Mutations in a minibinder against a viral endonuclease

The target is a viral endonuclease.

Target sequence: MRKEEQKMWDRLKPQMQALGVKYDRVESPATAPDFPDLAYTWGRRHGFIEMKATEIDDKGRLDLRHFTPGQRRWLRNRSPGGATWLLIRVYGPEEMWLVLKGTFAFSVADRPTLLDIEPFTYLTHKGGVTAEWLRQWLLQA

Starting binder sequence: MSVTVTRYRTPRQPGLIPYRIVDDDGELRSEFRFRADLDDDDVIASVLRFAASIGDDVTYEDLD

Predicted complex (target, then binder):
Amino acid sequence: MRKEEQKMWDRLKPQMQALGVKYDRVESPATAPDFPDLAYTWGRRHGFIEMKATEIDDKGRLDLRHFTPGQRRWLRNRSPGGATWLLIRVYGPEEMWLVLKGTFAFSVADRPTLLDIEPFTYLTHKGGVTAEWLRQWLLQA
Amino acid sequence: MSVTVTRYRTPRQPGLIPYRIVDDDGELRSEFRFRADLDDDDVIASVLRFAASIGDDVTYEDLD
């Protein structure tokens, strides 16, 4: 899973650079193990992104068991103060990206169907990450 | 490719306004849920700009 998160970052980085977004990729330290993978600043907006990679199994479910209770608490508890996000890459014949606000971190099941997760998604997109797609959500609160 | 952007409201997420982008085959390409207290013209322009980045022709519908 860590290799798959690196692949997500490899897709995001050039697009963030194209937008002039300032960012830090964060390896969670022992003293703050639930800290999100990515911190960013764009203009006057600061945000935090937890990244998860998964695929849809033969029953139509995502595997999000690696989205831990601690990570969920971190995103939700900070959501009143600003932008906290869960970003999910779903592998398949065409990749899919889901963006959820940290407000809904506990509304997302460990193994949801796409229908289960839909009411809590802020954005969905089938295709690659582009700067225009990032523009749609990085500045939102 | 031609896409249709549809704006609508849903009671399931009060305070958000969904925009769906559907292609010629009826496949959902993207869906955005923006805060309803944002300026509608700004949001619509942004969504249409994104839709134009994935489709050659963009149709807009407001079902609200």

All structures and effects on binding described here are computed predictions, not measurements.

1. R33K, in the binder's third strand, is expected to help. The starting arginine hydrogen-bonds to the target's E118 backbone and to T121, and pairs backbone to backbone with Y122. Lysine keeps the bonds to the target's backbone and adds a salt bridge to E118, which probably outweighs small losses elsewhere. This design becomes the reference, the best so far and the basis for the next mutation.

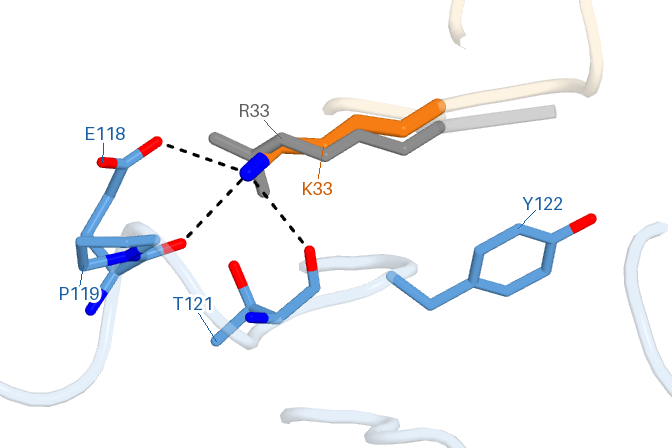
R33K beside target E118, P119, T121 and Y122, with the old side chain gray, the new one orange and the target's residues blue. Only one of the repeated predictions is pictured each time, with dashes for its possible hydrogen bonds; the text counts only contacts that most of the models share.

2. K33L is expected to hurt badly, and the binder can no longer be placed reliably on the target. Leucine can neither form a salt bridge with the target's E118 nor donate side-chain hydrogen bonds to nearby backbone oxygens, a likely reason for the loss. The reference keeps K33.

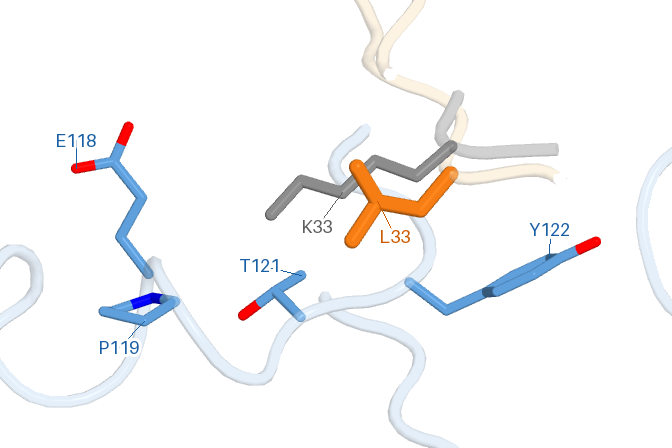
K33L with target residues E118, P119, T121 and Y122.

3. At the neighboring strand position, F32I is expected to help greatly. Phenylalanine lies against the target's L123, W133 and Q136, while isoleucine touches Y122, L123 and Q136. The binder's first helix also gains contacts: S46 with target Q136, F50 with L123, and S53 with E132. The smaller side chain may let the helix settle closer. This is the new reference.

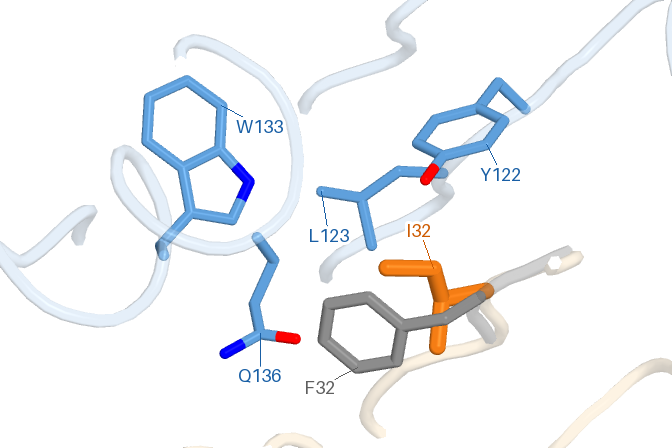
F32I among the target's Y122, L123, W133 and Q136.

4. K33Y is expected to hurt severely, again leaving no dependable model of the complex. Tyrosine can donate a hydrogen bond, but it is bulky and lacks the charge that pairs lysine with the target's E118. Together with the leucine result, this suggests that the site needs a flexible, positive side chain. K33 stays.

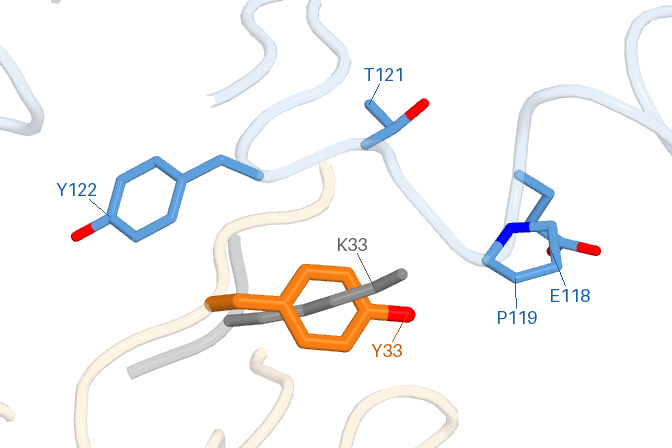
K33Y shown with E118, P119, T121 and Y122 of the target.

5. In the binder's first helix, R49Y is expected to hurt. Tyrosine still rests against the target's E132 but gives up arginine's salt bridge to it, and binder F50 loses touch with target L123. Removing the positive charge near the target's R135 apparently does not compensate. The reference is unchanged.

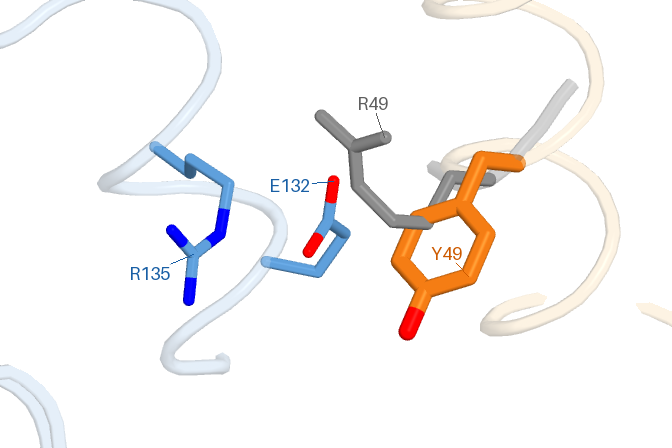
R49Y next to target E132 and R135.

6. Back on the third strand, F34H is expected to help. In the reference, phenylalanine touches only the target's Q140. Histidine keeps that contact, leans against Q136 and hydrogen-bonds to it, so a polar ring seems better suited to these glutamines. Binder F50 meanwhile trades target L123 for H125, and binder R49 sits less snugly against target E132. H34 is carried forward.

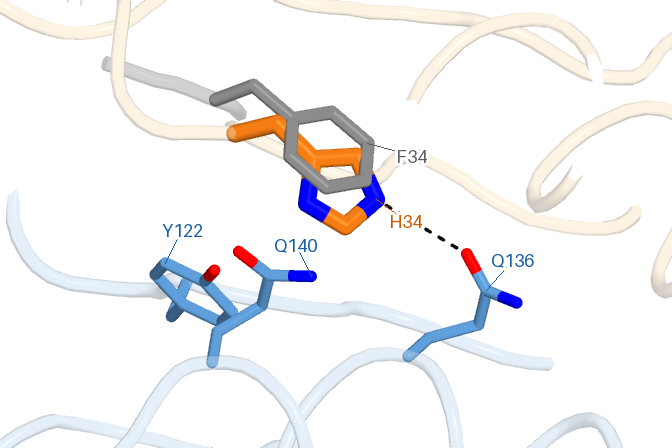
F34H with the target's Y122, Q136 and Q140.

7. R29F, earlier in the same strand, is expected to hurt considerably. Arginine forms a salt bridge with the target's E94 and a side-chain hydrogen bond to the K126 backbone. Phenylalanine retains only the backbone pairing with K126, and the salt bridge from binder E27 to K126 also disappears. These polar losses probably explain the drop, and R29 is kept.

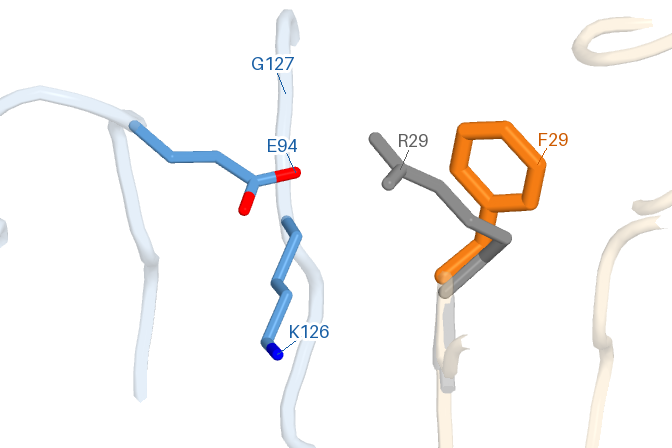
R29F near target E94, K126 and G127.

8. R29Y is likewise expected to hurt a great deal. Backbone pairing with the target's K126 survives, but the arginine's bonds to E94 and K126 go, as does binder E27's salt bridge. Tyrosine's hydroxyl replaces none of them, suggesting that a polar tip on a ring is not enough. The reference stands.

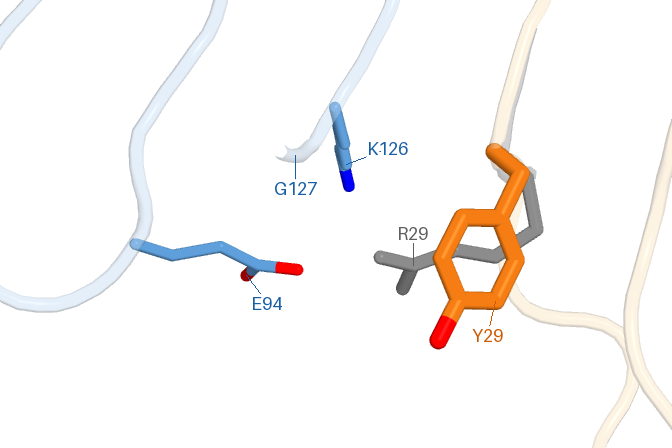
R29Y alongside the target's E94, K126 and G127.

9. H34E is expected to help. Glutamate preserves the hydrogen bond to the target's Q136 and exchanges histidine's packing against Q136 and Q140 for packing and a hydrogen bond with Y122. Binder I32 also regains contact with Y122. Linking the target's strand and helix in this way plausibly offsets the polar contacts lost by binder E27, K33 and S46. The reference now carries E34.

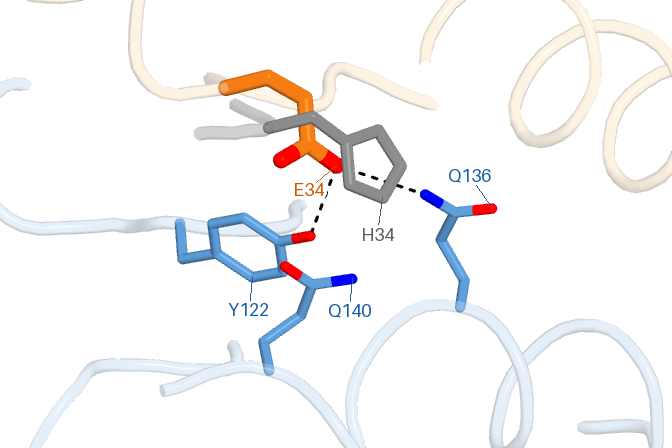
H34E with target residues Y122, Q136 and Q140.

10. I32L is expected to make little difference. Leucine keeps isoleucine's contacts with the target's L123 and Q136 but leaves Y122, while binder F50 picks up L123. The site appears to accept either medium-sized aliphatic side chain, so isoleucine's earlier advantage over phenylalanine may owe more to size than to exact branching. I32 remains in the reference.

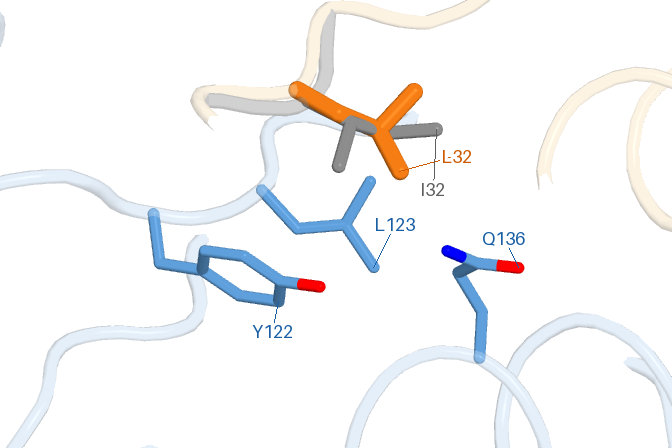
I32L beside Y122, L123 and Q136 of the target.

11. In a binder loop, Q13D is expected to hurt. Glutamine hydrogen-bonds to the backbone of the target's P119, whereas aspartate makes no lasting contact, and binder I32 loses its hold on target Q136. Aspartate is shorter and cannot donate a hydrogen bond to a backbone oxygen, which may account for the result. Q13 is retained.

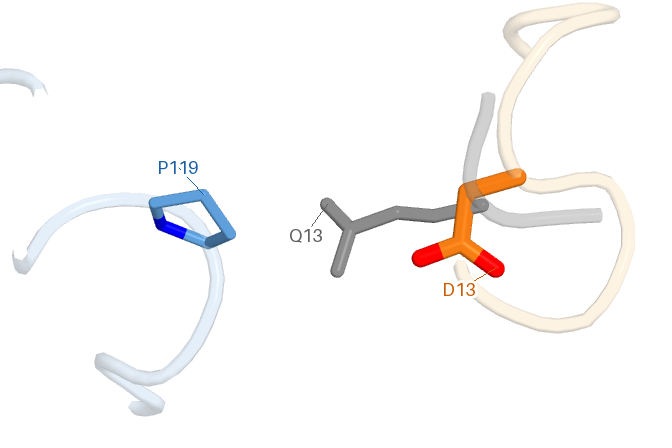
Q13D and the target's P119.

12. L28V, another loop mutation, is expected to leave binding about the same. Both side chains only graze the target's K126. Binder E27 recovers its salt bridge to K126 and binder S53 hydrogen-bonds to target T130, yet these added contacts bring no clear predicted benefit. The reference keeps L28.

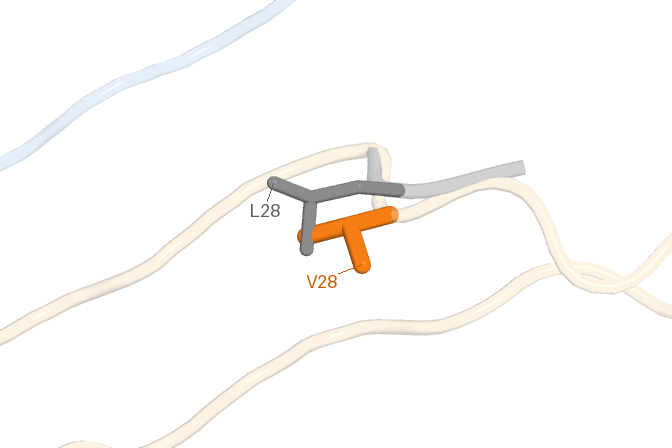
L28V, with no target residue close enough to be drawn.

13. E34Q is expected to hurt. Although similar to glutamate in size, glutamine loses the hydrogen bonds to the target's Y122 and Q136 and merely brushes those residues and Q140. Contacts regained by binder K33 and S46 do not make up for this. A charged carboxylate is a stronger hydrogen-bond acceptor than an amide, which may matter here. E34 stays.

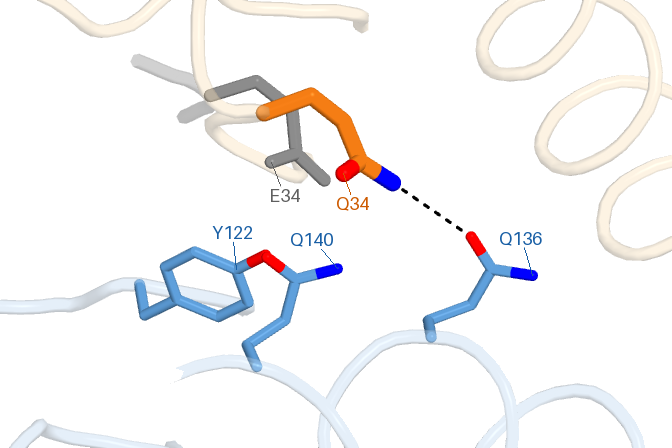
E34Q with target Y122, Q136 and Q140.

14. Trimming the same side chain with E34A is expected to hurt substantially. Alanine cannot form glutamate's bonds to the target's Y122 and Q136 and scarcely reaches Y122, which binder I32 also stops touching. Although binder E27 and K33 regain contacts, losing both length and polarity seems to cost much more. The mutation is dropped.

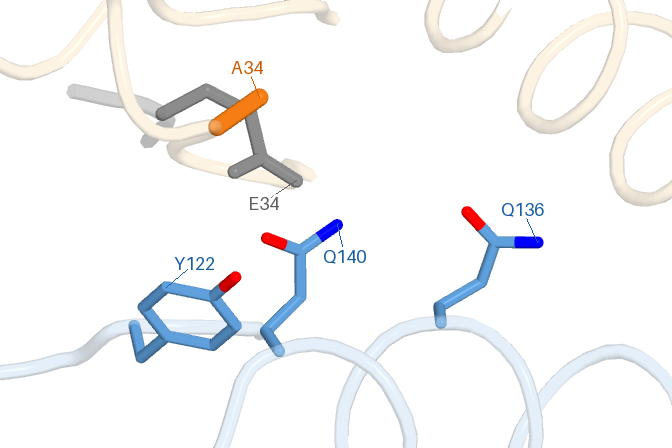
E34A near the target's Y122, Q136 and Q140.

15. R29Q is expected to hurt. Like the aromatic replacements, glutamine keeps only the backbone pairing with the target's K126, losing the E94 salt bridge and the side-chain bond to K126. Its penalty is milder than theirs, perhaps because a flexible polar chain is easier to accommodate, though the reference has also changed since those steps. R29 remains.

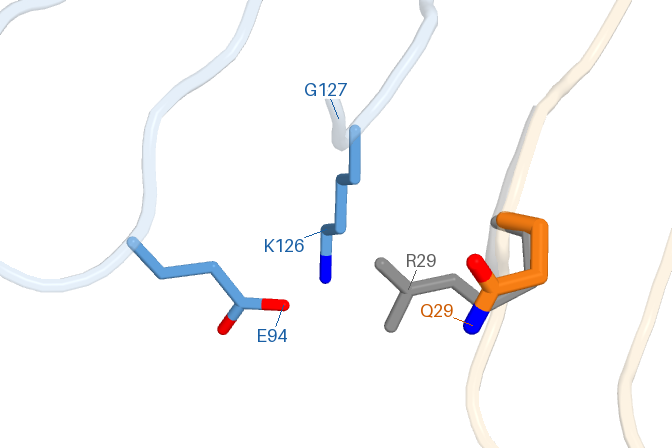
R29Q with target residues E94, K126 and G127.

16. E34L is expected to hurt. Leucine makes only glancing contact with the target's Y122 and cannot hydrogen-bond to it or to Q136, although binder K33 recovers a bond to the target's T121 backbone. Its penalty, like glutamine's, is smaller than alanine's, suggesting that bulk has some value but cannot replace the carboxylate. The reference is unchanged.

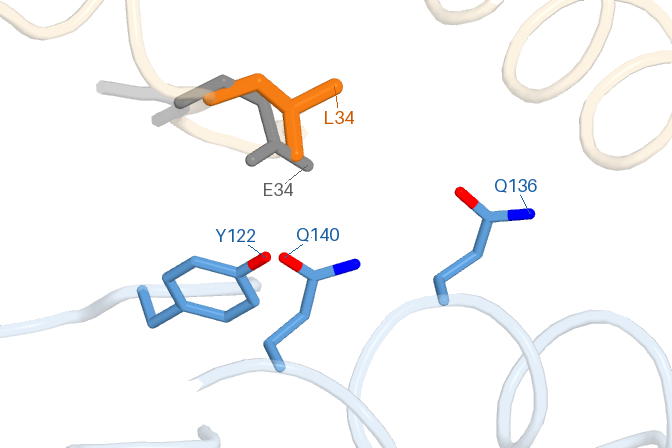
E34L beside Y122, Q136 and Q140 of the target.

The best design overall is the reference from step 9. It differs from the start by F32I, R33K and F34E, has a confidently modelled interface, and is predicted to bind far better.

Final binder sequence: MSVTVTRYRTPRQPGLIPYRIVDDDGELRSEIKERADLDDDDVIASVLRFAASIGDDVTYEDLD

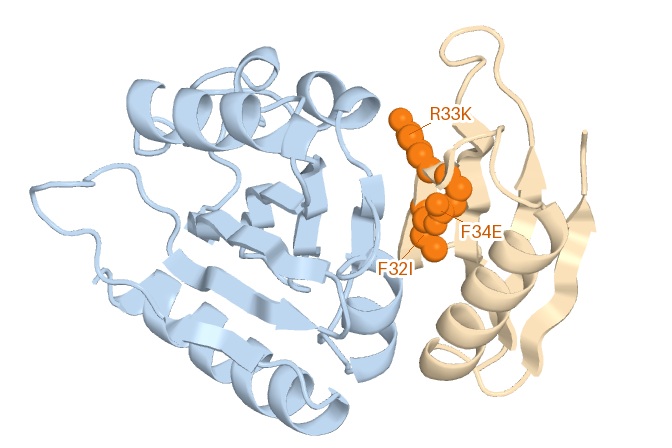
The whole final complex, with the target pale blue, the binder pale orange and the side chains that differ from the start as orange spheres.

The predictions favor a binder that pairs a strand with the target's strand, through backbone hydrogen bonds from binder positions 29, 31 and 33 to target K126, T124 and Y122. Along this strand they favor positive side chains facing the target's glutamates: arginine at 29 for E94, and lysine at 33 for E118. Position 32 prefers isoleucine or leucine against target L123 and Q136. Position 34 does best with glutamate, hydrogen-bonded to target Y122 and Q136.

Beyond the strand, the predictions favor binder Q13 for the target's P119 backbone and binder R49 for the target's E132. Binder S46, F50, S53 and I54 also meet the target around H125, E132, W133 and Q136, but were not varied, so their preferences are unknown.

The largest predicted costs come from aromatic rings at binder positions 29, 32 and 33, leucine at 33 and alanine at 34. Glutamine at 29, an uncharged substitute for glutamate at 34, aspartate at 13 and tyrosine at 49 are also disfavored.